Design review of a nanobody against a Bacillaceae histidine phosphatase family protein

The starting design was a 118-residue nanobody that sat on its target, a histidine phosphatase family protein from Bacillaceae, mainly through CDR3, with support from CDR1 and CDR2. Every structure and binding outcome described here was computed, and none was measured.

Target sequence: MDDTRYIWILRHGLTEYNEQRRYCGWSNPSLQSSWEPSSHLIKELNLPSSCLLFSSDLLRCQETASMVYPWKKPIIDQGWREIHFGTWEGKTYEDLKENPRYRQWLNDPSLVSPPGGETLSAFHFRIQEAWETAWNHGAENTVIFTHGGVIREWIKVAADQKPSLWHIPYGGGIKASFQEREGGRVCISLQVVPSTENDNG

Starting nanobody sequence: EVQLVESGGGLVQAGGSLRLSCAASGSDLGGYYTRWYRQAPGKQRELVASIDRDGDTAYVDSVKGRFTISRDNAENTLYLQMNSLKPEDTAVYYCWDEPDPWLDLSYWGQGTQVTVSS

In silico complex, binder last:
């Protein structure tokens, strides 16, 4: 277990766009002024005090990182940005649901992109590049502040898994461990943090 | 606006079968996930079965081999075939769809009651 590396990949806190169910890709709203990570969330994340820290350049990620690690300055990497929604930025599902291109994109985002936005393949590729950059720093503990869509895609990139039944709350994410072995990097564990607990119904 | 309407619930004897349907309007079913949940009295709502956009399915252990989730894209309808029903399957069954995972947007149906008598 000597060469185990730990990765926390975390979702930014809540913005007004998110609460209003508006596409928030490269649009750059700040966190809601009332949002802060709960004490329960902070305990369950169990983040290292000593780590390499990355963030998307978008304000919501930088602000979340500043709340969680006020003593550290993250390495800013635009590769950790959410997908660009182009002309759909700021729109709701109700605004777009009758648009044929939007319906095609929801059905298979590999076949069409938001107008003026990012293709799924371009999104996937830059996440691969951002992941390789972070990995090549060689740190034992790495924390990455990013976006919901990025985390879902990163699970495919880094662990070759589908983001199946996982729910990732704002401020939460994935804790993963990796080892370098013959034949390359191996994902040893993935878990949602905070862990889903039984809530009273 | 999206509406999900469940049907096919009812009273059935243990060992029996029911087929639940969930008809969607206002959107095509099959965003990232489309699911059945159930809630027994006094319990938390729990996942029963899930089908993703690629047609891959998942089930909780208590229903594996007895329940089958399926989707008919032409009819815009989700199904749950429930066989070998047990009294512990008694619950309100809910259809759930996530038309847009990028928005964390999901919709619930109003539910259909399934009662399995011993």
């Amino acid at each position: 277990m000597d060469d185990t590396r730990y990765i926390w990949i975390l979702r930014h806190g809540l913005t007004e766009y998110n609460e209003q169910r508006r596409y928030c890709g490269w649009s750059n709203p700040s966190l809601q002024s009332s949002w802060e990570p709960s004490s329960h969330l902070i305990k369950e994340l169990n983040l290292p005090s000593s780590c390499l820290l990355f963030s998307s350049d978008l304000l919501r990620c930088q602000e979340t990182a500043s709340m969680v690690y006020p003593w550290k300055k993250p390495i800013i990497d635009q590769g950790w940005r959410e997908i660009h929604f182009g002309t759909w930025e700021g729109k709701t599902y109700e605004d777009l649901k009758e648009n044929p291109r939007y319906r095609q994109w929801l059905n298979d985002p590999s076949l069409v992109s938001p107008p003026g936005g990012e293709t799924l393949s371009a999104f996937h590729f830059r996440i691969q590049e951002a992941w390789e950059t972070a990995w090549n720093h060689g740190a034992e503990n790495t924390v990455i502040f990013t976006h919901g869509g990025v985390i879902r895609e990163w699970i495919k990139v880094a662990a070759d898994q589908k983001p199946s039944l996982w729910h990732i709350p704002y401020g939460g994410g994935i804790k993963a461990s990796f080892q370098e072995r013959e034949g390359g990097r191996v994902c040893i564990s993935l878990q949602v943090v905070p862990s889903t607990e039984n809530d009273n119904g | 606006e999206v509406q999900l309407v469940e049907s096919g619930g009812g009273l059935v004897q243990a060992g029996g079968s029911l087929r639940l349907s969930c008809a969607a309007s206002g959107s095509d079913l099959g965003g990232y996930y489309t699911r059945w949940y159930r809630q027994a009295p006094g319990k938390q709502r729990e996942l029963v079965a899930s089908i993703d956009r690629d047609g891959d399915t998942a089930y909780v252990d208590s229903v594996k081999g007895r329940f089958t989730i399926s989707r008919d894209n032409a009819e815009n309808t989700l199904y749950l075939q429930m066989n070998s029903l047990k009294p512990e399957d008694t619950a309100v069954y809910y259809c759930w769809d996530e038309p847009d995972p990028w928005l964390d947007l999901s919709y619930w149906g109003q539910g259909t009651q399934v009662t399995v008598s011993s």

Residues are numbered sequentially along each chain, without an antibody numbering scheme. In CDR3, the binder's Trp102 lay among the target's Tyr23, Glu82, Ile83, Phe85, Trp105, Phe123 and Gly149. Beside it, Leu103 and Leu105 rested on target Tyr93 and nearby residues, while Asp104 formed a salt bridge with target Arg11. In CDR2, Asp52, Asp54 and Asp56 gathered around target Lys162, and in CDR1, Tyr33 and Arg35 hydrogen-bonded to the backbone of an adjoining target loop. Each variant was made from the running best and compared with it.

The first variant carried Arg53→Phe in CDR2, and predicted binding deteriorated relative to the starting design. Both side chains lay against target Pro109, so the aromatic ring found no new partner. Elsewhere, binder Leu103 reached target Arg21, but binder Tyr33 lost its hydrogen bonds to the backbone of target Pro163 and Ser164. Arginine may have suited this position because it offers a flexible stem for packing and a tip that stays comfortable in water.

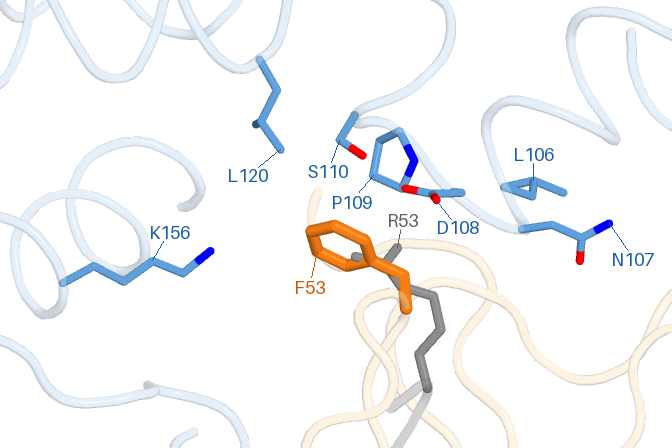
Arg53→Phe near target Leu106, Asn107 and Pro109, with the old side chain in gray, the new one in orange and target residues in blue. Only one of the repeated predictions is pictured each time, with dashes for its possible hydrogen bonds; the text follows the consensus of the predictions, so the two can differ.

Following Tyr33→Glu in CDR1, the modelled complex was about as stable as before. Glutamate kept the contact with target Ser164 and traded tyrosine's hydrogen bonds to the backbone of Pro163 and Ser164 for one to the backbone of Leu165. Binder Ser27 also lost its hydrogen bond to target Tyr93. The target loop seemed able to accept quite different side chains here, and the starting design remained the running best.

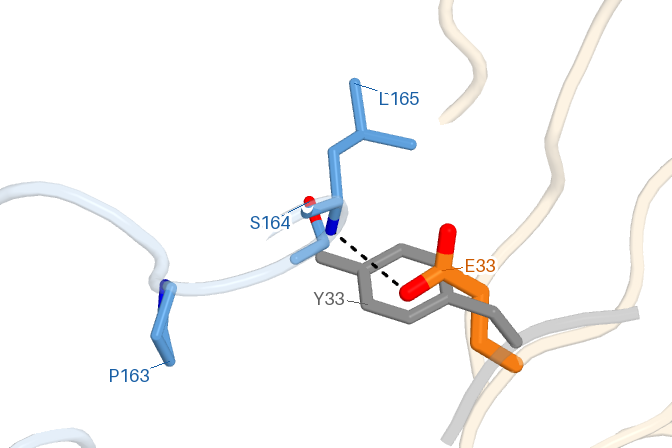
Tyr33→Glu beside target Pro163, Ser164 and Leu165.

As I read it, the CDR1 pair Ser27→Thr and Tyr33→Phe made little difference to predicted binding. Threonine preserved serine's hydrogen bond to target Tyr93. Phenylalanine still leaned on target Ser164 but, lacking a hydroxyl, gave up the backbone hydrogen bonds, and binder Asp100 lost its bond to target Tyr102. Together with the glutamate variant, this suggested that Tyr33's particular hydrogen bonds were dispensable. Neither substitution was kept.

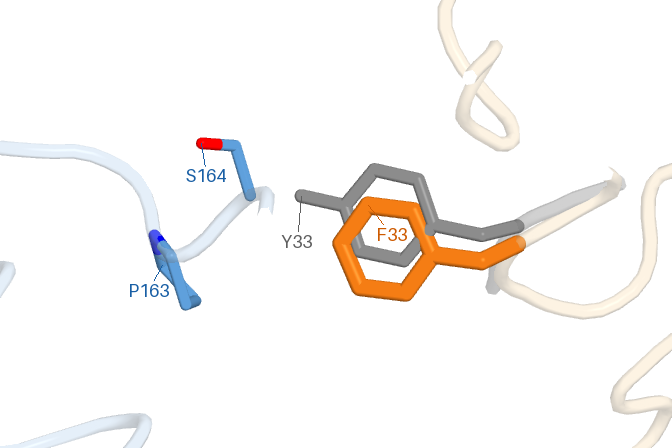
Tyr33→Phe beside target Pro163 and Ser164.

Leu103→Arg in CDR3 amounted to a downgrade in computed binding. Leucine had fitted against target Arg22, Tyr23 and Tyr93, whereas arginine touched only the tyrosines. A salt bridge appeared between binder Glu98 and target Arg152, but binder Ser27, Tyr33 and Asp100 all lost hydrogen bonds. A long, positive side chain was probably a poor match for a site lined by aromatic rings and a target arginine.

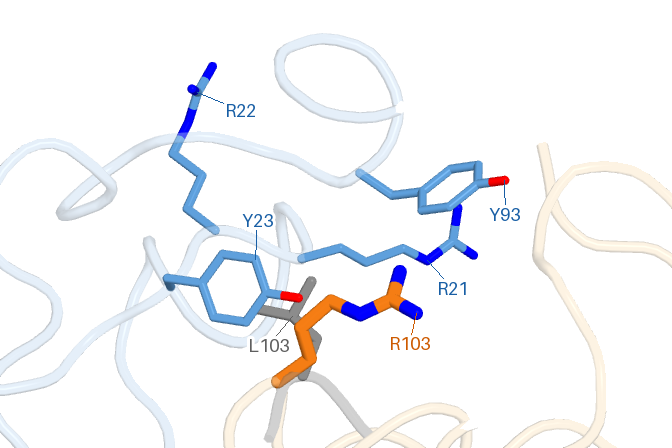
Leu103→Arg among target Arg21, Arg22, Tyr23 and Tyr93.

With Ser50→Trp in CDR2, predicted binding stayed essentially unchanged. Serine had only grazed target Leu165, and tryptophan made fuller contact with it, but binder Leu47 lost its own contact with that leucine. The salt bridge from binder Glu98 to target Arg152 appeared again, while binder Ser27 and Tyr33 lost hydrogen bonds. The added bulk seemed to exchange one hydrophobic contact for another, and it was not carried forward.

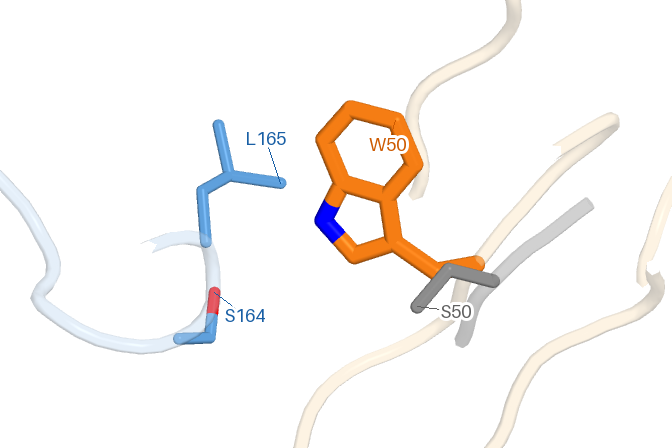
Ser50→Trp next to target Ser164 and Leu165.

After Leu103→Phe, the complex was predicted to be far less stable. The nanobody could no longer be placed on the target with confidence, so there were no reliable contacts to compare with leucine's. Since both arginine and phenylalanine fared worse, the space by target Arg22, Tyr23 and Tyr93 probably selected for leucine's size and branched shape. Hydrophobicity alone was not enough.

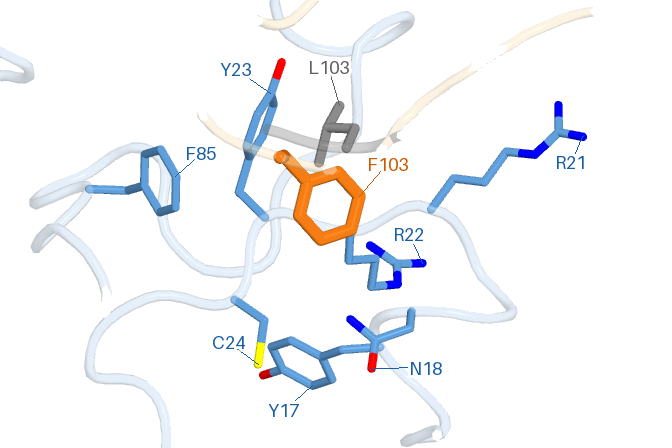
Leu103→Phe near target Arg21, Arg22, Tyr23 and Phe85.

To my eye, Asp100→Ser in CDR3 was a gain for predicted binding. Aspartate had hydrogen-bonded to target Tyr23 and Tyr102 and pressed against Tyr23 and Leu106. Serine kept only the hydrogen bond to Tyr23. Meanwhile, binder Tyr32 gained packing and a hydrogen bond with target Arg152, and binder Ser27 went from hydrogen bonding with target Tyr93 to simply resting on it. Partly burying a carboxylate among aromatic and aliphatic groups is costly, and a small neutral hydroxyl may have avoided that cost. This variant became the running best.

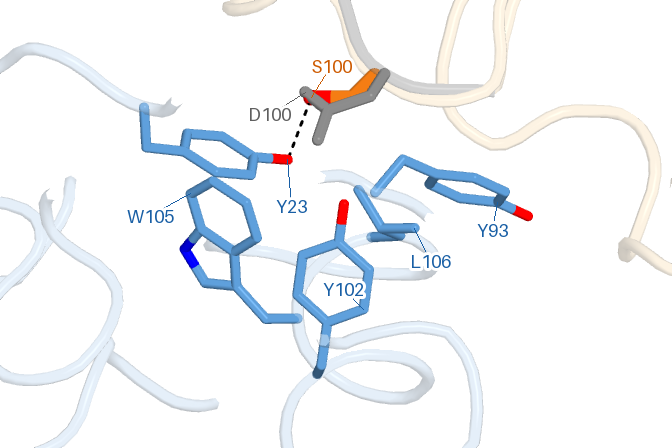
Asp100→Ser near target Tyr23, Tyr102, Trp105 and Leu106.

Leu105→Asp, also in CDR3, came out as a large downgrade in modelled binding. Aspartate left target Tyr93, which leucine had covered, and formed a salt bridge with target Arg21. Binder Ser50 gained a hydrogen bond to the backbone of target Ser164, but those from binder Tyr32 to target Arg152 and from the backbone of binder Asp104 to Arg21 disappeared. The new charge pair apparently could not repay the lost nonpolar contact and the disturbance to the neighboring backbone.

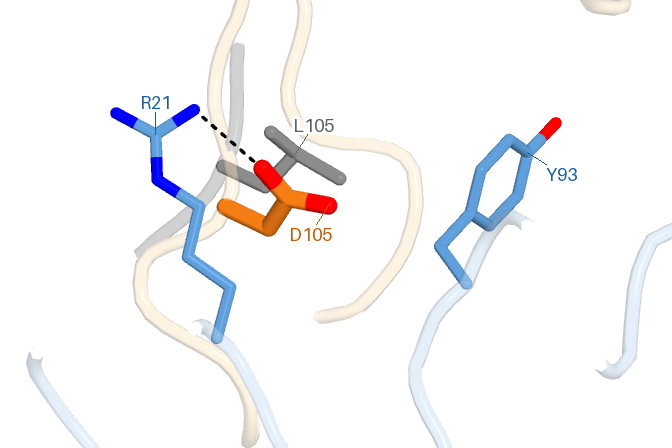
Leu105→Asp with target Arg21 and Tyr93.

The next variant combined Glu98→Lys and Pro101→Gln in CDR3, and predicted binding improved over the running best. Neither glutamate nor lysine at position 98 held a steady target contact. Proline's backbone had hydrogen-bonded to target Arg152, while glutamine showed no persistent contact in this model. The only gain was framework Tyr37 settling against target Asn200, so the contacts explained little. A change in the loop's charge or flexibility may have helped, but neither substitution could be credited alone. Both passed into the new running best.

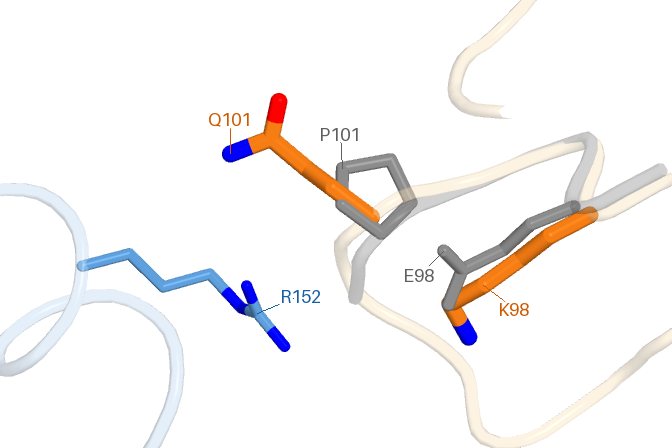
Glu98→Lys and Pro101→Gln, shown with target Arg152.

Following Gln101→Arg and Trp102→Phe, the computed complex was much less stable. Arginine brought a positive charge close to target Lys156. Phenylalanine retained most of tryptophan's partners but no longer reached target Glu82 or Phe123. Binder Arg53 also shifted its hydrogen bond from the backbone of target Leu106 to that of Asn107. Charge repulsion and a less completely filled pocket were both plausible causes, and this variant could not separate them.

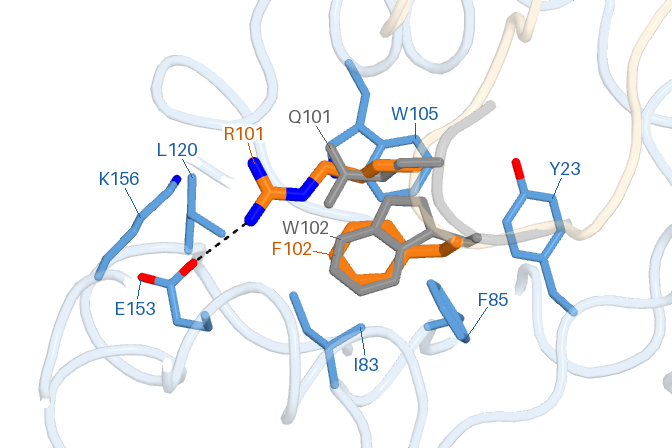
Gln101→Arg and Trp102→Phe near target Tyr23, Phe85, Trp105 and Lys156.

I counted Thr34→Asn in CDR1 as a gain for predicted binding. Neither residue made steady contact with the target, so any effect was presumably indirect. Binder Tyr32, Trp96 and Lys98 now closed around target Leu165, while Tyr32 gave up its hydrogen bond to target Arg152 and binder Arg53 stopped packing against target Asn107. Asparagine may have adjusted the surrounding surface so that it sheltered the leucine better. This variant took over as the running best.

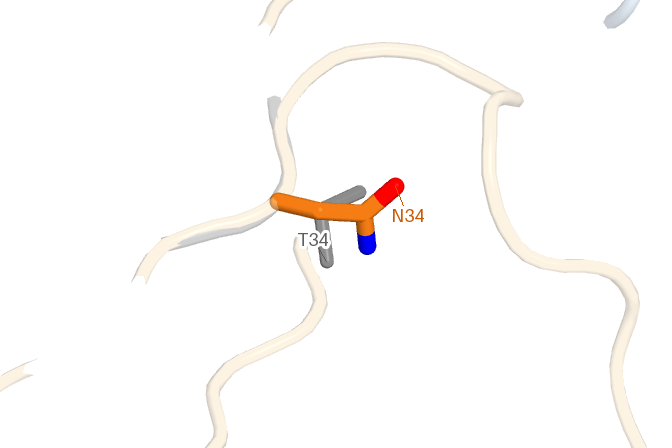
Thr34→Asn, with no target residue close enough to be drawn.

Gly31→Leu in CDR1, together with Gln101→Ile in CDR3, was a steep downgrade for expected binding. Leucine leaned on target Leu106, which glycine had scarcely touched. In the running best, the backbone of Gln101 hydrogen-bonded to target Arg152, and isoleucine replaced that bond with a packing contact. Binder Tyr32, Tyr33 and Trp96 lost contact with target Leu165, which met binder Leu47 and Ala58 instead, and binder Ser27 regained its bond to target Tyr93. The local gains apparently came at the price of a less favorable arrangement around Leu165.

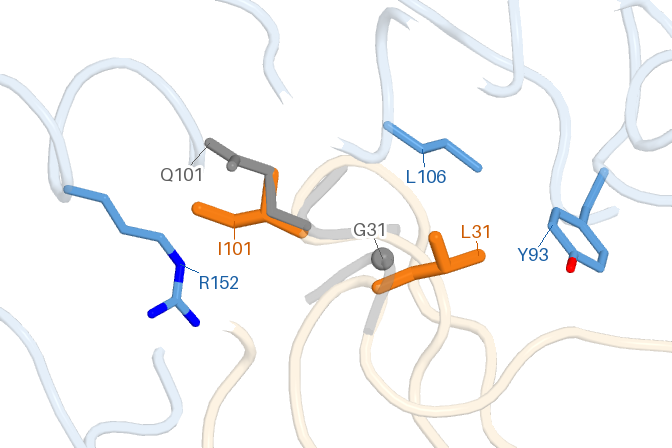
Gly31→Leu and Gln101→Ile with target Tyr93, Leu106 and Arg152.

When Ala58→Asp in CDR2 was paired with Gln101→Ile, predicted binding deteriorated. Position 58 had no steady target contact as either residue. Isoleucine again lay against target Arg152 without the backbone hydrogen bond. Binder Tyr32 bonded to Arg152 once more, and it came away from target Leu165, as did binder Trp96 and Lys98. The contacts pointed toward position 101, though the pair alone could not establish that.

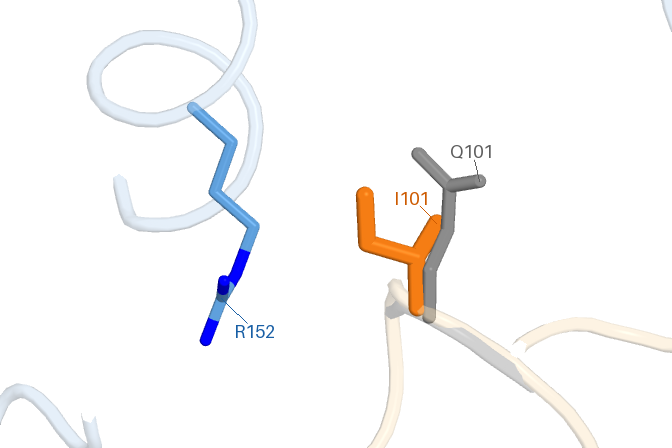
Gln101→Ile beside target Arg152 in the variant that also carried Ala58→Asp.

With Gln101→Ile alone, the modelled complex was less stable. Isoleucine only brushed target Arg152, and the backbone hydrogen bond was lost. Binder Tyr32 and Tyr33 gained hydrogen bonds to target Arg152 and the backbone of Ser164, respectively, yet Tyr32, Trp96 and Lys98 again released target Leu165. This substitution was thus enough to produce a loss like the preceding one without Ala58→Asp. Isoleucine branches close to the backbone and may have constrained the loop unfavorably.

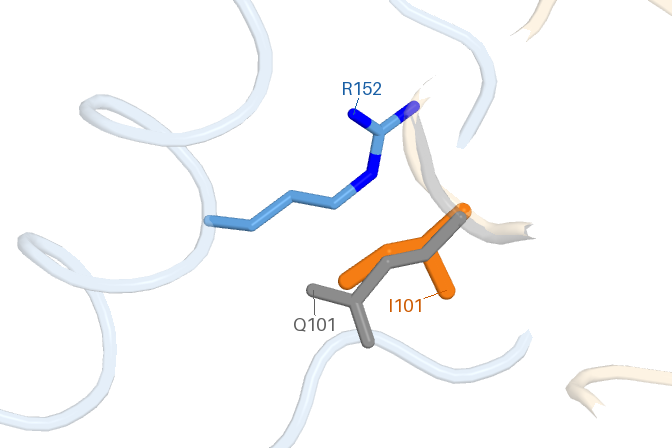
Gln101→Ile as a single substitution beside target Arg152.

In my reading, Gly31→Leu alone was a loss for predicted binding. Leucine again turned glycine's glancing approach to target Leu106 into real packing, and binder Ser27 gained a hydrogen bond to target Tyr93. No contact was lost, so the contacts did not account for the result. Glycine may have allowed a backbone shape that leucine could not easily adopt. Gly31→Leu and Gln101→Ile each hurt separately, consistent with the larger drop when they were combined.

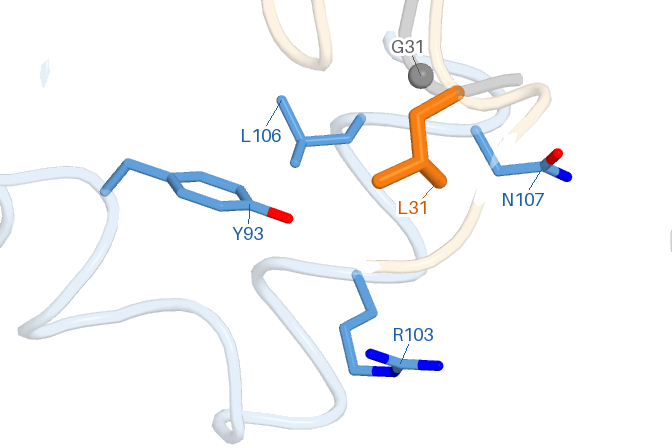
Gly31→Leu near target Tyr93, Arg103, Leu106 and Asn107.

The best design overall carried Thr34→Asn, Glu98→Lys, Asp100→Ser and Pro101→Gln. It was predicted to bind far better than the starting design, and its interface was modelled with confidence.

Final nanobody sequence: EVQLVESGGGLVQAGGSLRLSCAASGSDLGGYYNRWYRQAPGKQRELVASIDRDGDTAYVDSVKGRFTISRDNAENTLYLQMNSLKPEDTAVYYCWDKPSQWLDLSYWGQGTQVTVSS

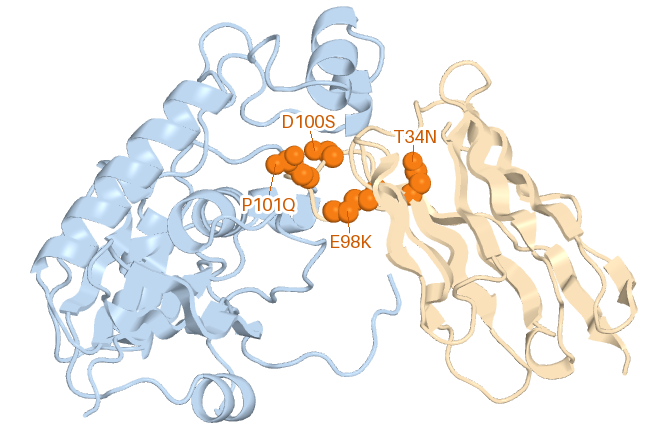
The whole final complex, with the target in pale blue, the binder in pale orange and the side chains that differ from the start as orange spheres.

For this target, the predictions favored an interface built around CDR3. Binder Trp102 filled the pocket by target Tyr23, Ile83, Phe85 and Trp105, although it was never changed alone. Leucine suited binder positions 103 and 105 against target Tyr93, and a small neutral hydroxyl suited position 100 beside target Tyr23. Binder Asp104 paired with target Arg11, and the CDR2 aspartates with target Lys162, but neither pairing was tested by substitution. The same held for the contacts of binder Arg35, Tyr37, Gln44 and Trp108 with the target's tail, Asn198 to Gly201.

Around that core, the predictions favored keeping binder Gly31, Asn34 and Arg53, along with the combination of Lys98 and Gln101, and enclosing target Leu165 with binder Tyr32, Tyr33, Trp96 and Lys98. Binder positions 27, 33 and 50 tolerated the changes tried on the starting design. The choices to avoid were a larger or positive side chain at 103, an acid at 100 or 105, phenylalanine at 53, leucine at 31, isoleucine at 101, and Arg101 combined with Phe102. A new contact at the substituted residue was, by itself, a poor guide to predicted binding.